Interviewer: A tyrosine sits in a loop at one end of our site, leading into a strand of the target, an L-amino acid ligase C-terminal domain-containing protein from Chloroflexota.

The target sequence is: MILRHAIGEEVQSVERDTYAAGVMMIPIPSAGMLKAVKGVEEAEAVPLITGVEITAQLHHLLVPLPEGASYLGFIFARGDTPEAVEEAIRQAHSRLHFEIRREIPVLSMR

The starting 78-residue minibinder is: GPPPPMIIIVDSNGEVTIISPRSIAVIRLDEAPDPREFAREFIELLEKHRRELIVTDEEGREFLIKLENGRLSIEPLR

The two are predicted to dock like this:
């Protein structure tokens, strides 16, 4: 993976400077069935982004927190400052689009 | 409204910033090992090499940061 390669020789010097790493847990905005995820390549292309991982499964029912137990995925970034990392993560998140078809299972009301 | 995004940022000075739409919390790692080593471990956790991170603020409150089964959580230990 790129992190160890990029840090292998330079780990000592990079880790002495101000350095930040971050993650967003992508929230589920509404209940329903996940039909599509778009914009992943665009999100991955945002400067400072080290990864975009979609963990939600297509055609599975999404349940928002707190009733549910999961997120749509994760966005990882690193950079020189916490502010730069936050900005990068928010930019990447803005590039993602989750198509969710609303569905109300009766069994959840028992 | 929808659940807020939660963003967690760790820097090499040992500060952990936890961001949601309604709040920002900052935790300093008074009892953490070398901040460089801590930042490395956090990056590895974020990239799924390690699943748990314990952070302690200046008041001695401990928090467990976990990544399990695609789920990230922050829990007080006290």
């Amino acid at each position: 993976m790129i992190l160890r390669h990029a840090i292998g020789e330079e780990v000592q010097s990079v880790e002495r400077d101000t350095y930040a790493a971050g993650v967003m847990m992508i929230p589920i905005p509404s209940a329903g069935m996940l039909k599509a995820v778009k914009g992943v390549e665009e999100a991955e292309a945002v400067p400072l982004i080290t990864g975009v991982e979609i963990t939600a499964q297509l055609h599975h029912l999404l349940v928002p927190l707190p009733e549910g137990a999961s997120y749509l995925g994760f966005i990882f970034a690193r950079g020189d400052t916490p502010e730069a990392v936050e900005e990068a993560i928010r930019q990447a998140h803005s590039r993602l689009h989750f198509e969710i078809r609303r569905e109300i299972p009766v069994l959840s009301m028992r | 409204g929808p659940p807020p995004p939660m963003i967690i940022i760790v820097d090499s000075n040992g500060e952990v910033t936890i961001i949601s739409p309604r709040s920002i919390a900052v935790i300093r790692l008074d009892e953490a090992p070398d901040p460089r080593e801590f930042a490395r471990e956090f990056i590895e956790l974020l990239e799924k090499h390690r699943r748990e991170l314990i952070v302690t603020d200046e008041e001695g409150r401990e928090f467990l940061i976990k990544l399990e089964n695609g789920r990230l959580s922050i829990e007080p230990l006290r």

How do they meet?

Designer: The binder's first strand pairs with that target strand through backbone hydrogen bonds to A21, V23 and M25, and binder S12 bonds to the tyrosine, Y19. All structures and binding effects here are model predictions, not experimental findings. Each step makes substitutions in the best binder so far, the reference.

Interviewer: Is binding predicted to be better with H49→K?

Designer: Yes, better, so it becomes the reference. Neither side chain at this loop position holds a steady target contact. The pose shifts and binder D11 gains contact with target P82, but the contacts don't show why lysine helps.

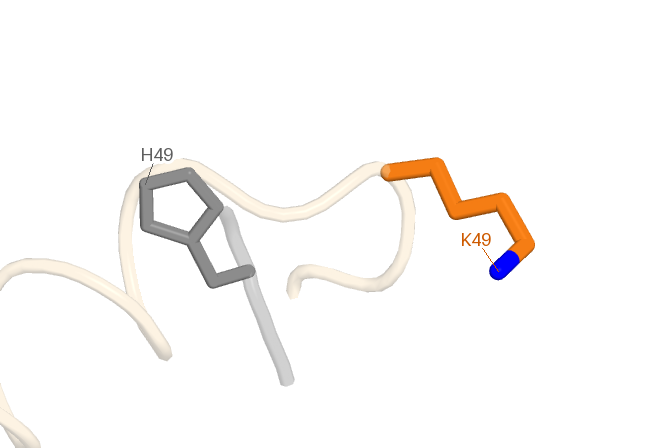
H49→K, with the old binder laid onto the new pose and no target residue close enough to draw; close-ups show old side chains gray, new ones orange and target residues blue. Here and below, any dashes link polar atoms that lie close in one sampled model; only those that persist from model to model count as bonds in the text.

Interviewer: Does S12→Y with R36→K tend to improve or spoil binding?

Designer: It tends to spoil predicted binding, and no reliable pose emerges. The loop serine hydrogen-bonds to the backbone of target Y19, where a bulky tyrosine may not fit. On the helix, lysine keeps the positive charge that R36 holds near target R78. Neither substitution can be blamed alone.

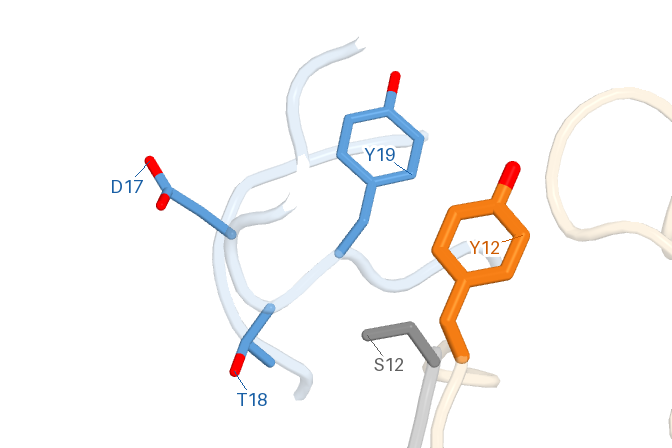
S12→Y by target D17, T18 and Y19, with the variant laid onto the earlier pose.

Interviewer: Gain, loss or no change from I7→K with D11→V?

Designer: A large predicted loss, again without a trustworthy pose. Both sit on the pairing strand. I7 nestles against target M24, I89 and R90, while D11 touches target A20 and P82. A lysine among greasy side chains and beside an arginine is plausibly costly, though the valine may contribute.

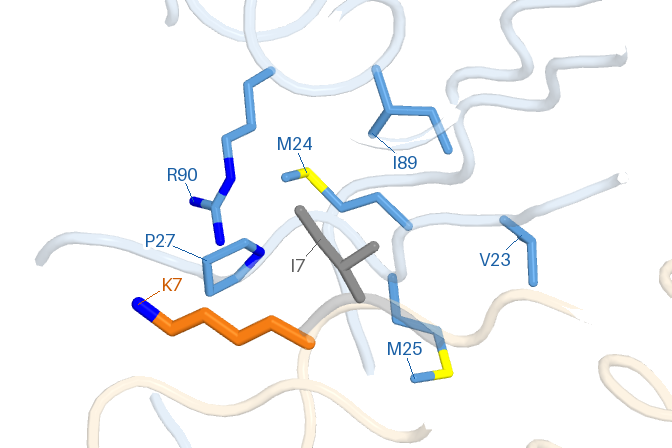
I7→K with target V23, M24, M25, P27, I89 and R90.

Interviewer: What's the verdict on V10→W with P35→F?

Designer: Unfavorable: weaker predicted binding, and the pose is uncertain. Strand residue V10 shares a backbone hydrogen bond with target A21, and helix residue P35 rests on target Y19 and A21. Two large rings may crowd this closely fitted spot.

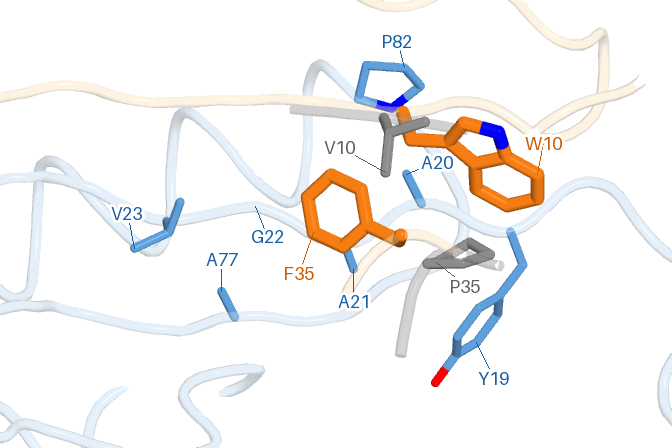
V10→W and P35→F near target Y19, A21 and V23, with the variant laid onto the earlier pose.

Interviewer: Does the model have it binding better with I24→R and R36→E?

Designer: Yes, better, and both carry forward. On the third strand, I24 has no steady target contact, whereas arginine forms a salt bridge with target E86, despite lying near target R90. At 36, glutamate turns a like-charge encounter with target R78 into a salt bridge and touches target A21. Binder D34, R40 and I43 also gain contacts with target Y19, F76 and V23, respectively. Matching charges is a likely reason, with the credit unassigned between the two.

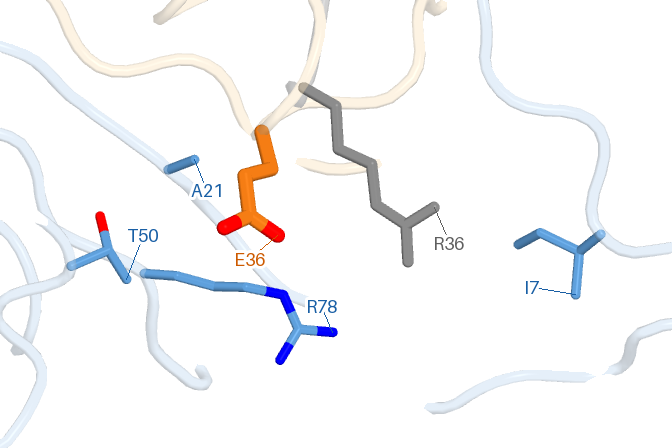
R36→E with target I7, A21, T50 and R78.

Interviewer: Is M6→T with E47→K likely to help or hurt?

Designer: It is predicted to help, and both join the reference. Threonine, which suits strands, keeps the backbone bond to target M25 and adds contact with target P27. On the helix, lysine retains glutamate's contact with target F74 and forms a salt bridge with target E53. Either or both could account for the gain.

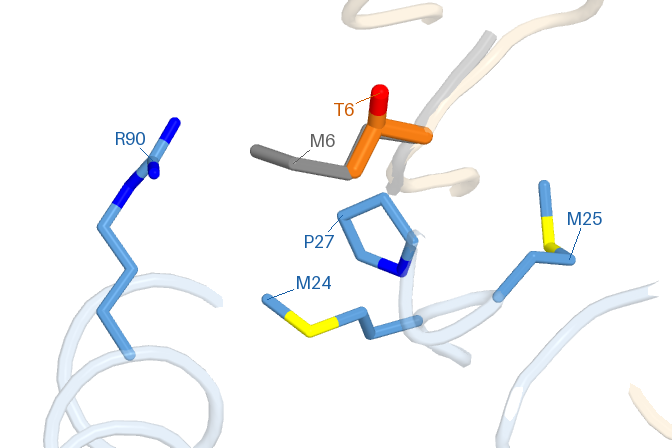
M6→T with target M24, M25, P27 and R90.

Interviewer: I8→L with P35→I: gain, loss or no change?

Designer: A predicted loss. Leucine keeps the strand bond to target V23 and touches that residue as well as M25. Isoleucine at 35 meets target A21 and G22 but gives up proline's contacts with Y19 and A20. Binder E36, A39 and R40 lose contacts too, suggesting the helix sits less well.

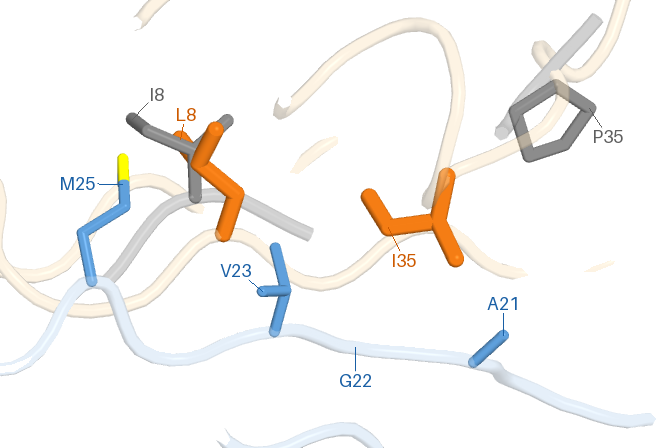
P35→I and I8→L by target A21, G22, V23 and M25, with the old binder laid onto the new pose.

Interviewer: And the verdict on V10→L with P35→Y?

Designer: Very unfavorable: much weaker predicted binding. Leucine preserves the backbone bond to target A21, but tyrosine makes no lasting contact where proline covers target Y19, A20 and A21. Binder E36, A39 and I43 also shed contacts. Compact proline may seat the helix better than larger residues, although its replacements so far all come with a second substitution.

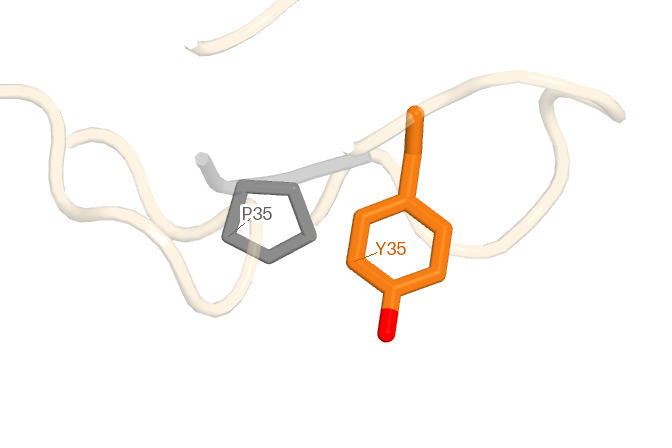
P35→Y, with the old binder laid onto the new pose and no target residue close enough to draw.

Interviewer: Is better binding expected with E36→K and R40→K?

Designer: No, worse. K36 touches target Y19 but trades the salt bridge with target R78 for a like-charge pairing. K40 loses arginine's contact with target F76. Binder F42 gains a contact with target V23, while A39 and I43 lose some of theirs. Repulsion and a loosened helix could both contribute.

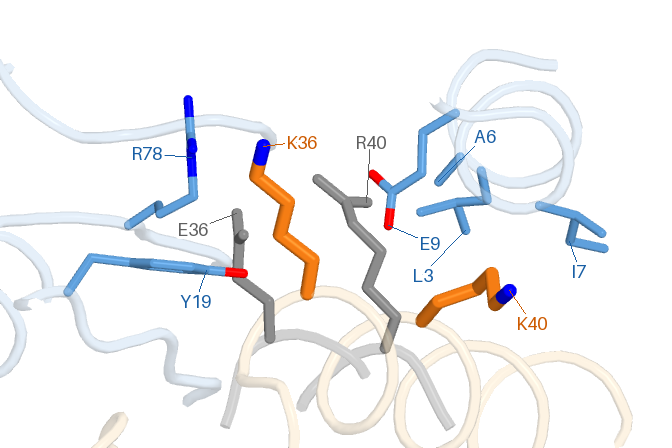
E36→K and R40→K near target I7, Y19 and R78, with the old binder laid onto the new pose.

Interviewer: Which way does I43→V with G70→Y push binding?

Designer: Toward a predicted improvement, so both enter the reference. The smaller valine stays against target V23, F74 and F76, giving up only M25. Loop position 70 has no steady target contact before or after. Valine still suits that hydrophobic patch, but the contacts don't explain the gain.

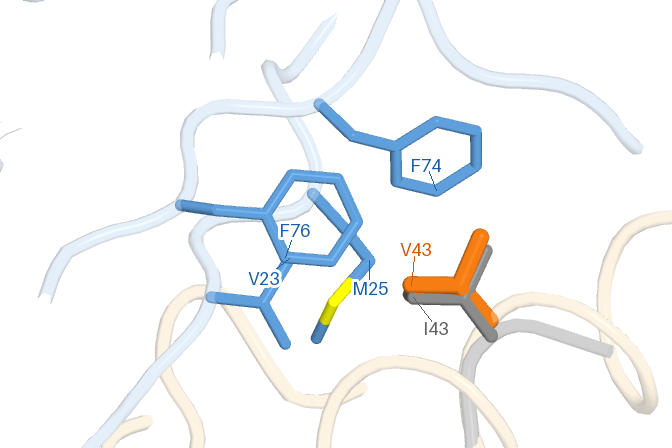
I43→V with target V23, M25, F74 and F76.

Interviewer: Gain, loss or no change with A39→K and V43→N?

Designer: A large predicted loss. Alanine at 39 lies against target G22 and V23, whereas lysine only grazes target T50. Asparagine at 43 keeps target F76 but loses V23 and F74. Binder P35 and E36 lose contacts as well, though F42 reaches target V23. Charged and polar groups probably suit this greasy surface poorly.

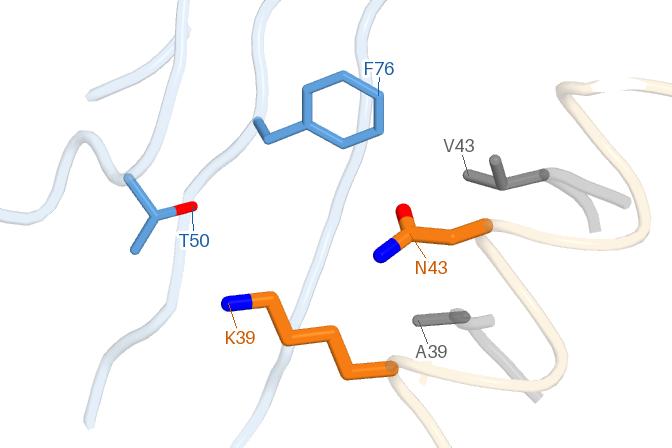
V43→N and A39→K by target T50 and F76, with the old binder laid onto the new pose.

Interviewer: How is I8→V judged on its own?

Designer: Indifferent: no real change in predicted binding, so the reference keeps isoleucine. Both residues make the backbone bond to target V23, and both have the branched shape that strands favor.

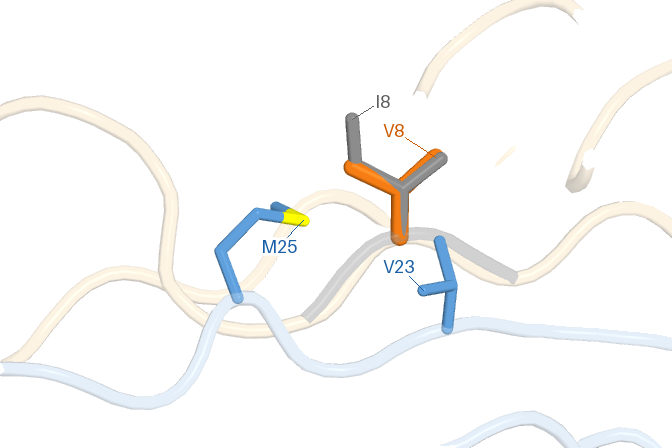
I8→V with target V23 and M25.

Interviewer: Should it bind better with R40→N and K47→E?

Designer: No, the prediction is worse. Asparagine only brushes target F76, which the longer arginine lies against. Glutamate at 47 loses both the salt bridge with target E53 and the contact with F74, as might be expected of an acid facing an acid. Binder Y70 picks up target A69, evidently without making up the difference.

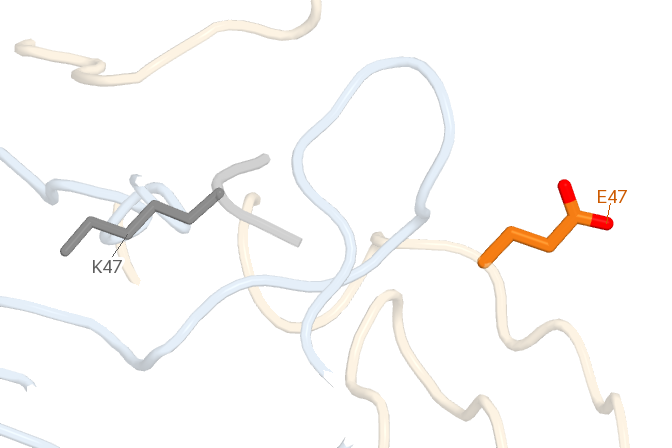
K47→E, with the old binder laid onto the new pose and no target residue close enough to draw.

Interviewer: Does I8→V with A39→I tend to improve things or spoil them?

Designer: It seems to do neither in the model, and the reference stands. V8 keeps its backbone bond. I39 retains target G22 and V23 and adds A21 and F76. Binder F42 gains target V23, while R40 loses target F76. Since I8→V alone is neutral, position 39 appears to tolerate a larger hydrophobic residue.

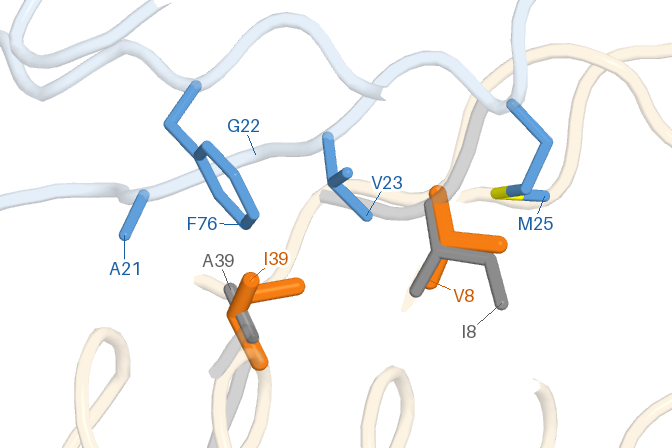
A39→I and I8→V with target A21, G22, V23, M25 and F76.

Interviewer: From A39→S with R40→A, gain, loss or no change?

Designer: A large predicted loss. The pose shifts, serine leaves target G22 and V23 and scarcely reaches A21, and alanine at 40 loses target F76. Serine is small but polar, so hydrophobic character may matter more than size at 39. Shortening the arginine could matter too.

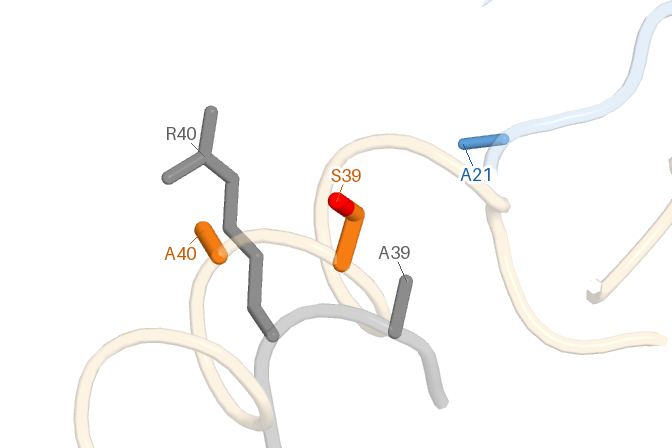
A39→S and R40→A near target A21, with the old binder laid onto the new pose.

Interviewer: What's the call on D34→N?

Designer: Indifferent: predicted binding hardly moves, so aspartate stays. In the reference this loop residue only skims target Y19. Asparagine hydrogen-bonds to it, and binder Y70 touches target P66. A hydrogen bond at the rim may add little because water is a competing partner.

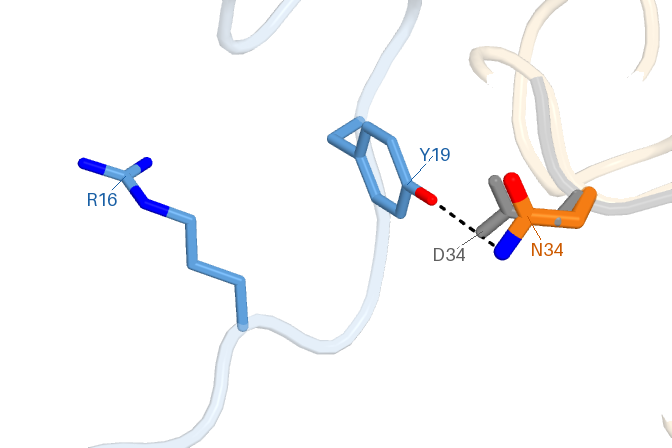
D34→N with target R16 and Y19.

Interviewer: Is modelled binding any better with I9→V?

Designer: No, about the same, and it isn't kept. On the pairing strand, isoleucine contacts target G22, P82, V85 and E86. Valine keeps only P82 and V85, which suggests that this hydrophobic contact is enough.

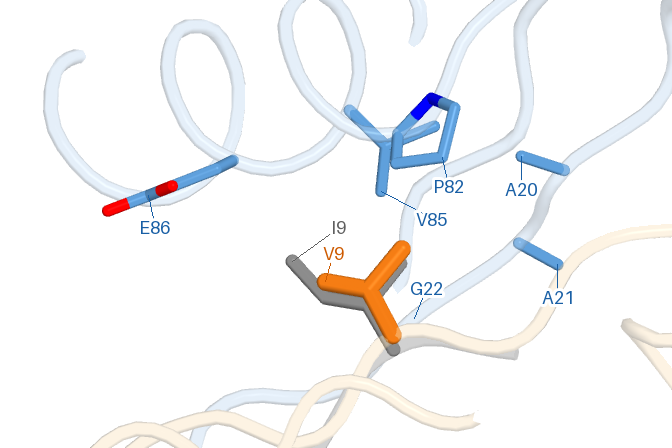
I9→V with target A20, A21, G22, P82, V85 and E86.

Interviewer: Do E58→K and L67→K help or harm binding?

Designer: Neither, by the prediction, so the reference is unchanged. Position 58 lies in a loop and 67 on the fifth strand, and neither holds a steady target contact before or after. Positive charge added there appears to find no partner.

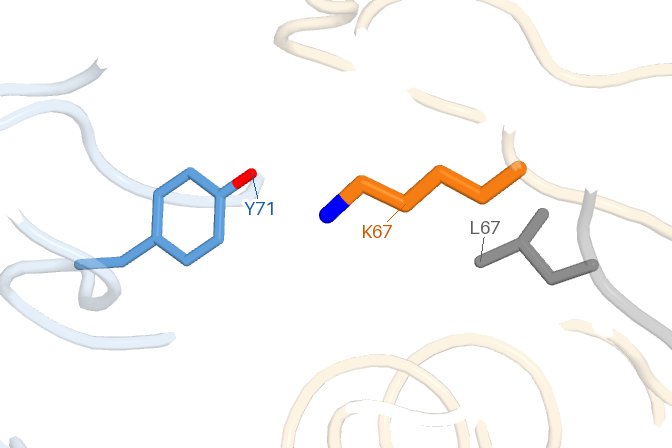
L67→K with target Y71.

Interviewer: Which design comes out best overall?

Designer: The reference reached at step ten, carrying M6→T, I24→R, R36→E, I43→V, E47→K, H49→K and G70→Y. It is predicted to bind far better than the start, with a confidently modelled interface.

Its sequence is: GPPPPTIIIVDSNGEVTIISPRSRAVIRLDEAPDPEEFAREFVELLKKKRRELIVTDEEGREFLIKLENYRLSIEPLR

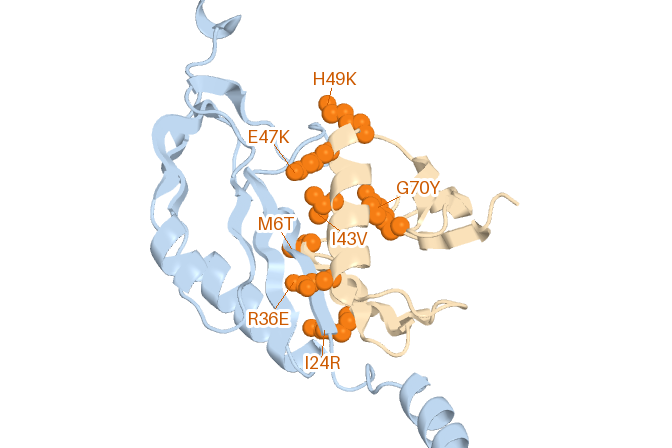
The whole final complex, with the target pale blue, the binder pale orange and side chains that differ from the start as orange spheres.

Interviewer: So what does this target want from a binder?

Designer: The predictions favor a strand whose positions 6, 8 and 10 pair with target M25, V23 and A21, ending in a small serine at 12 beside target Y19. They favor hydrophobic side chains at binder 7, against target M24 and I89, and at 9, against target P82 and V85. Valine serves as well as isoleucine at 8 or 9.

Along the binder's helix, they favor proline at 35, alanine or isoleucine at 39, arginine at 40 against target F76, and valine at 43 against target V23, F74 and F76. Around that core, they favor opposite charges: binder R24 with target E86, binder E36 with target R78, and binder K47 with target E53.

Most of this rests on paired substitutions, so individual effects remain inferences. With that caution, the predictions argue against bulky residues at binder 10, 12 and 35, lysine at 7, polar or charged residues at 39 and 43, shorter side chains at 40, and like charges facing target R78 or E53.